Biochemist: The target is the toxin component of a toxin-antitoxin system from Actinomycetes.

Target sequence: MLTKVNKVEVKESAYKHGVSTIDLLHAVNTPIDVFPMDGYRIVIGAGTDGTLLEIGIRNQVIFHAMKARPKYLRRKR

Starting minibinder: NQEEAEEAEMAGLTEEEKVRKLTQRVRDFKYGVRLLRRAIREGDIQRARNTLSFRPTARRVIVRQAARLRPRARRKLIRAARRIAAQ

Modelled complex:
Amino acid sequence: MLTKVNKVEVKESAYKHGVSTIDLLHAVNTPIDVFPMDGYRIVIGAGTDGTLLEIGIRNQVIFHAMKARPKYLRRKR
Amino acid sequence: NQEEAEEAEMAGLTEEEKVRKLTQRVRDFKYGVRLLRRAIREGDIQRARNTLSFRPTARRVIVRQAARLRPRARRKLIRAARRIAAQ
Repeated sequence: MLTKVNKVEVKESAYKHGVSTIDLLHAVNTPIDVFPMDGYRIVIGAGTDGTLLEIGIRNQVIFHAMKARPKYLRRKR
Repeated sequence: NQEEAEEAEMAGLTEEEKVRKLTQRVRDFKYGVRLLRRAIREGDIQRARNTLSFRPTARRVIVRQAARLRPRARRKLIRAARRIAAQ
């Protein structure tokens, strides 16, 4: 398993909800939806067990990762 | 490994809590249908591929964990899944 993906940095704050490095990297490298925010984006992707995760990214820095909240999954687009 | 993580996640949960977690996984699975349609509509081949690749894994987890539920809890999950599918 490669622990680095295209110079993406993972801040310690990204781990506070218990998502493993393997799962958050899998999700961010296989995005299925993206929500632009003010100065960052939320990427929706799957962990290795198919759980949908929300990943907060600013530039090349992941600062947030957790199970995707319903507000991102229920939005029609 | 993945099976150990699944077992740890479900360990100590009541049958009712398991049903709630699995119901959310079913909602996430249906969400993938909407995302696939959008990716196709927008011509986003990579997102379509990513969406198609996660759905079989998500389905396997749902089926495997549902098979471990006691009959009453499994019936509750099936009813919830039918309601979600009808939306």

Structural biologist: Every structure and effect we discuss is computed, not measured.

Biochemist: The first trial is D to Y at binder position 28, in helix 2, where aspartate rests against target L52. What is the predicted net effect on binding?

Structural biologist: A large predicted gain, making this the baseline. Tyrosine lies against target T51, L52 and L73 and hydrogen bonds to the backbone of A68. Its ring probably suits this largely nonpolar patch better than a short, charged side chain.

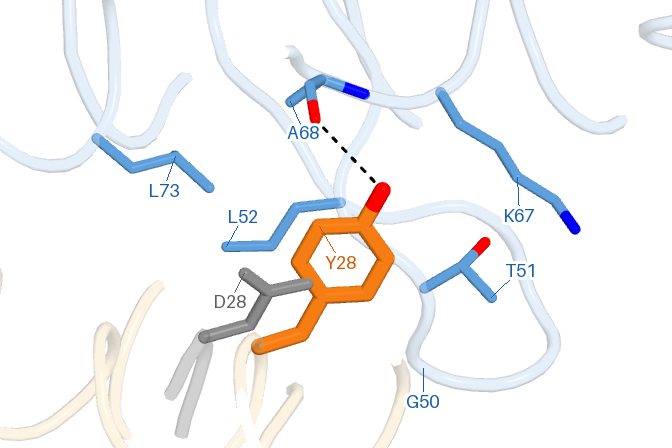
D to Y at position 28 near target T51, L52, A68 and L73, with the old side chain gray, the new one orange and target residues blue. In every panel, a dashed line is a polar contact in that particular model; some don't hold up in repeat predictions, and the text doesn't count them.

Biochemist: Binder Q24, in the same helix, just grazes target A68. Does Q to R at position 24 enhance binding?

Structural biologist: No, predicted binding is about the same, so the baseline stays. Arginine sits near the like charge of target K67, with no evident benefit.

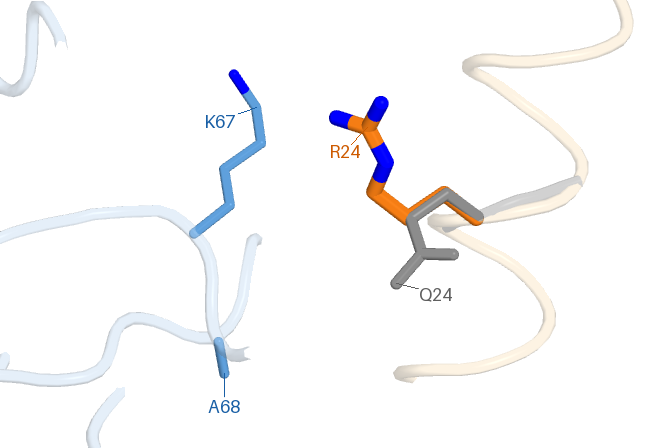
Q to R at position 24, with target K67 and A68.

Biochemist: Binder Y31, also in helix 2, leans on target L73 and R74. What is the expected effect of Y to F at position 31?

Structural biologist: Essentially none is expected, and tyrosine stays. Phenylalanine keeps the contact with target L73, suggesting that the hydroxyl adds little.

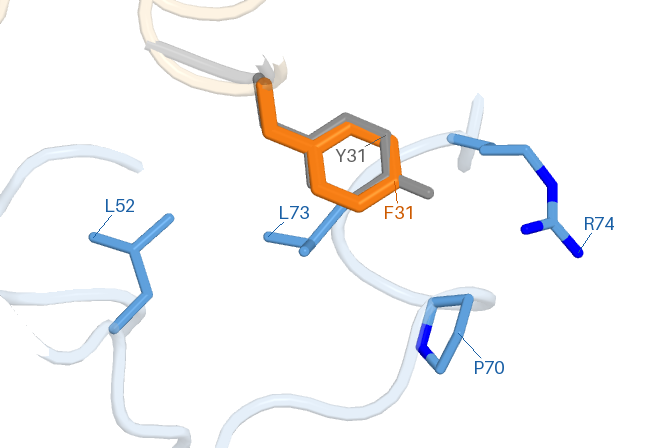
Y to F at position 31, with target L52, P70, L73 and R74.

Biochemist: In helix 1, binder Q2 brushes target T48 and D49. What does Q to E at position 2 do overall?

Structural biologist: It brings a large predicted loss, with no reliable placement of the binder, so we keep glutamine. Repulsion from target D49 is plausible, though there are no dependable contacts to confirm it.

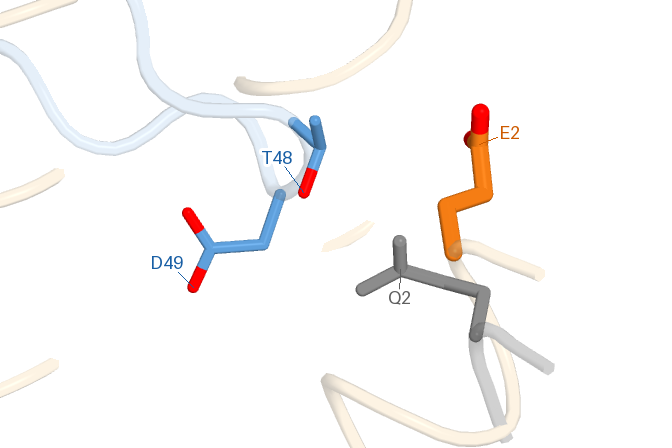
Q to E at position 2, with target T48 and D49.

Biochemist: Binder A58, in helix 3, sits against target G50. Does A to D at position 58 improve binding?

Structural biologist: No, it sharply reduces predicted binding. Aspartate finds no lasting contact, and binder R25 loses its salt bridge to target D49. A larger, charged group probably fits poorly against this loop.

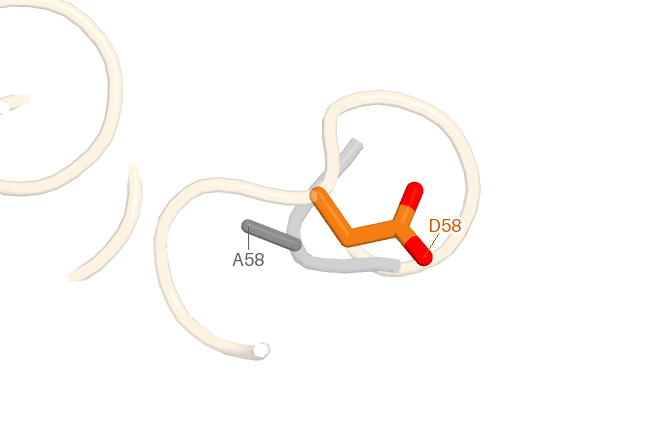
A to D at position 58, with the old binder laid onto the new pose and no target residue close enough to draw.

Biochemist: Returning to alanine against target G50, what should we expect from A to V at position 58?

Structural biologist: Much weaker binding is expected, and the binder has no trustworthy pose. Valine is uncharged, so its branched bulk may be the difficulty.

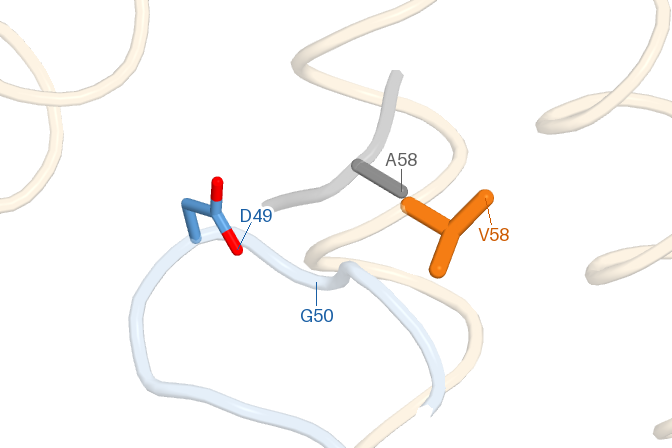
A to V at position 58, with target D49 and G50.

Biochemist: And the net effect of A to G at position 58, removing the methyl that meets target G50?

Structural biologist: A large predicted loss, so alanine stays. The contact disappears, the binder shifts, and its R25 lets go of target D49. Together, these mutations suggest that alanine fills a tight space while supporting the helix.

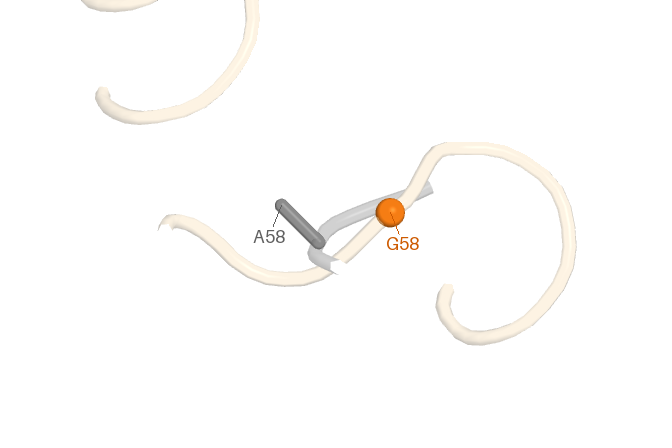
A to G at position 58, with the old binder laid onto the new pose and no target residue close enough to draw.

Biochemist: The next trial combines R to Q at position 25, Y to L at position 31 and F to L at position 54. Binder R25 pairs with target D49, Y31 touches target L73 and R74, and F54, in helix 3, covers target I32, A46, G50 and L52. Is binding enhanced?

Structural biologist: No, predicted binding falls steeply, no credible pose emerges, and the baseline stands. Removing a salt bridge and both rings could be costly, but we cannot apportion the blame.

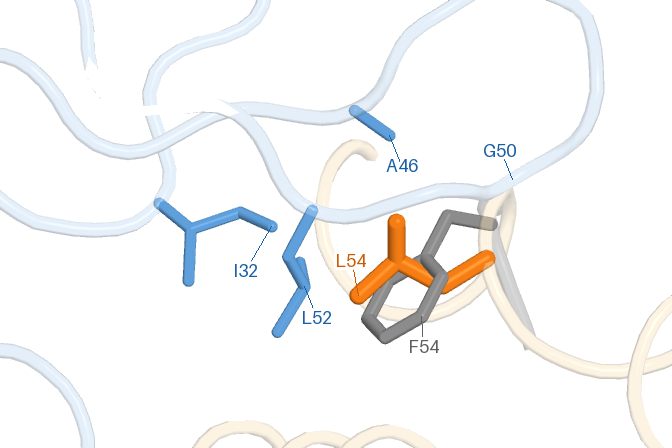
F to L at position 54, with target I32, A46, G50 and L52.

Biochemist: Binder P56, in helix 3, has no consistent target contact. What is expected of P to T at position 56?

Structural biologist: It is expected to enhance binding and joins the baseline. Threonine makes no consistent contact either, but neighboring binder T57 now reaches target G50. Removing proline may let the helix settle better against that loop.

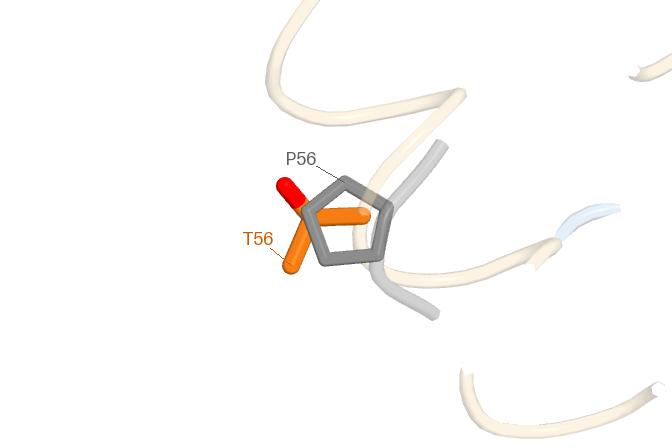
P to T at position 56, with no target residue close enough to draw.

Biochemist: Next door, binder R55 also lacks a stable target contact. What is the net effect of R to L at position 55?

Structural biologist: No net effect is predicted, so arginine remains. Leucine does not engage the target either, which probably explains the tolerance.

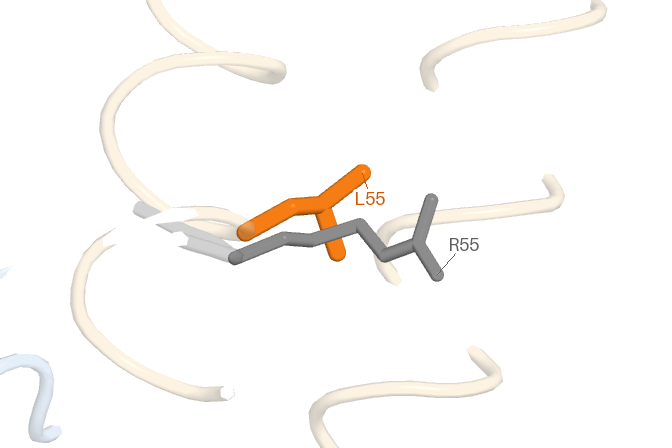
R to L at position 55, with no target residue close enough to draw.

Biochemist: Binder Y28 now touches target T51, L52, A68 and L73, hydrogen bonding to the L52 and A68 backbones. Does Y to E at position 28 strengthen binding?

Structural biologist: No, it reduces predicted binding. Glutamate touches only target L52 and loses the hydrogen bonds, much like the original aspartate. A carboxylate seems a poor substitute for the ring.

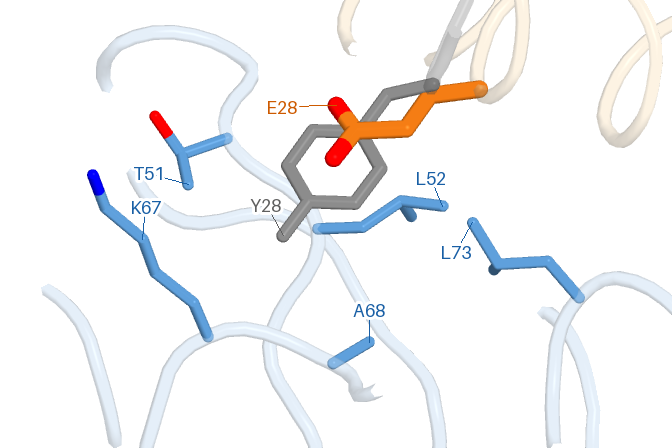
Y to E at position 28, with target T51, L52, A68 and L73.

Biochemist: Starting from the same tyrosine contacts, what should Y to K at position 28 do?

Structural biologist: It is expected to diminish binding, so tyrosine stays. Lysine reaches only target L73, and binder F54 slips off target A46 and G50. Since either charge fares worse, the patch probably favors tyrosine's broad surface and hydroxyl.

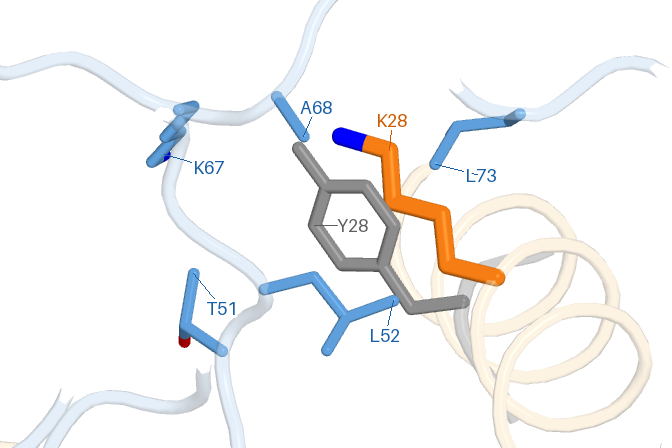
Y to K at position 28, with target T51, L52, A68 and L73.

Biochemist: Now take Q to R at position 24, I to V at position 45 and R to P at position 70. Binder Q24 grazes target A68, while binder I45, in helix 3, and R70, in a loop, make no regular contact. What is the net effect?

Structural biologist: A net gain in predicted binding, and all three enter the baseline. Binder R24 lies against target K67 despite their like charges, while V45 and P70 stay out of contact. Binder R38 and R47 gain hydrogen bonds to the backbones of target R75 and I32, respectively. Arginine at 24 was neutral alone on an earlier baseline, so no single mutation can take the credit.

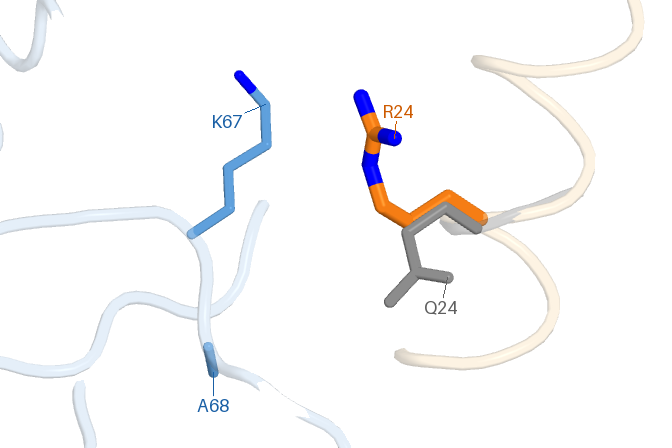
Q to R at position 24, with target K67 and A68.

Biochemist: Consider R to Y at position 25, R to P at position 34 and N to S at position 50. Binder R25 forms a salt bridge and a backbone hydrogen bond with target D49, and R34 skims target L73, R74 and K76. Binder N50, in helix 3, touches target T30 and bonds to the P31 backbone. Does this enhance binding?

Structural biologist: No, predicted binding drops greatly, and none is kept. The new tyrosine contacts target D49, G50 and T51 but cannot form the salt bridge. Serine keeps T30 but loses the P31 bond. Proline hardly reaches target R75 and may distort helix 2. Any of these could contribute.

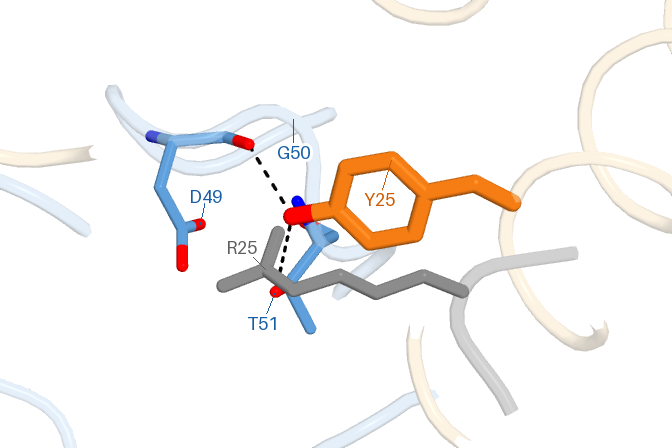
R to Y at position 25, with target D49, G50 and T51.

Biochemist: Binder Y31 now hydrogen bonds to target R74, besides resting on it and L73. What do you expect from Y to F at position 31 on this baseline?

Structural biologist: No appreciable effect is expected, and tyrosine remains. Phenylalanine keeps the packing without the hydrogen bond, again suggesting that the hydroxyl is dispensable.

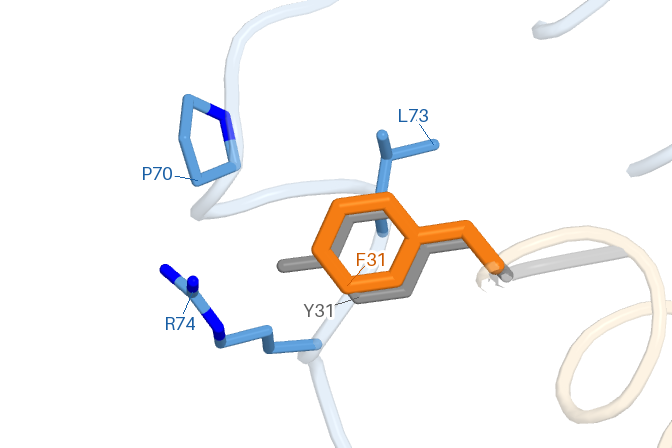
Y to F at position 31, with target P70, L73 and R74.

Biochemist: Binder R24 lies against target K67. What is the net result of R to L at position 24?

Structural biologist: A large predicted loss, so arginine stays. Leucine leaves target K67 and only brushes target P70, while binder R38 loses its bond to target R75. Both glutamine and arginine are tolerated, so this site may prefer a long side chain with a polar tip.

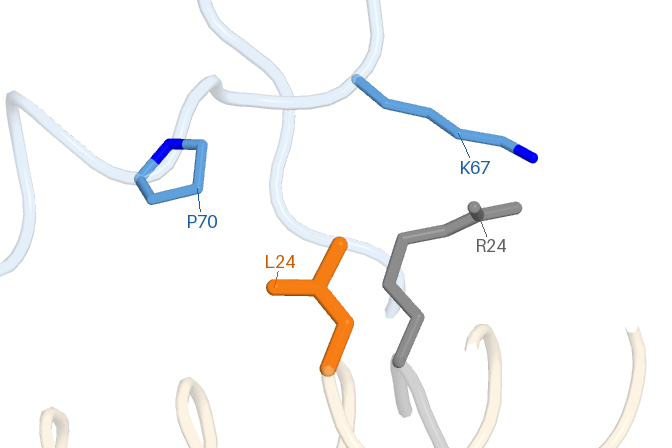
R to L at position 24, with target K67 and P70.

Biochemist: Then come R to K at position 24, L to V at position 35 and R to E at position 47. Binder R24 touches target K67, and L35, in helix 2, rests on target I32 and D33. Binder R47, in helix 3, contacts target I32 and forms a salt bridge with D33, near R77. Is binding improved?

Structural biologist: No, predicted binding is far weaker, with no dependable pose, and the baseline holds. Glutamate may repel target D33 and valine may fall short of I32, but these effects cannot be separated from that of the lysine.

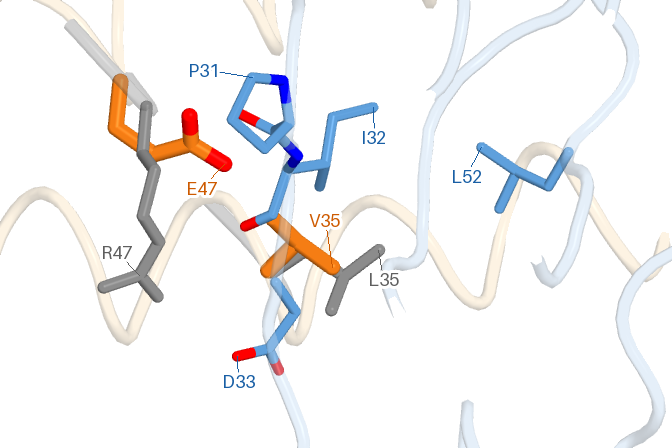
R to E at position 47 and L to V at position 35, with the variant laid onto the earlier design's pose near target P31, I32, D33 and L52.

Biochemist: Which design comes out best overall?

Structural biologist: The one carrying D to Y at position 28, P to T at 56, Q to R at 24, I to V at 45 and R to P at 70. It is predicted to bind far better than the start, with a confidently modelled interface.

Final sequence: NQEEAEEAEMAGLTEEEKVRKLTRRVRYFKYGVRLLRRAIREGDVQRARNTLSFRTTARRVIVRQAARLPPRARRKLIRAARRIAAQ

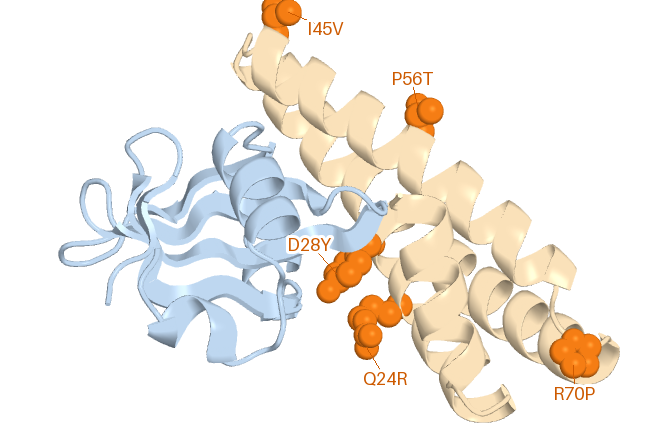
The whole final complex, with the target pale blue, the binder pale orange and side chains that differ from the start as orange spheres.

Biochemist: So what does this target want from a binder?

Structural biologist: The predictions favor tyrosine at binder position 28, covering target T51, L52, A68 and L73, and alanine at 58, against target G50. Either tyrosine or phenylalanine serves at 31, beside target L73. They also favor a long polar residue at 24, glutamine over glutamate at 2, and threonine over proline at 56.

The modelled interface further rests on binder F54 and L35 around target I32, binder N50 at target T30 and P31, binder R25 paired with target D49, and binder R38 and R47 paired with target D33. None of these was changed alone, so their individual importance is less certain.

The predictions argue against charged residues at 28, leucine at 24, acids near the target's D49 loop, and anything larger or smaller than alanine at 58.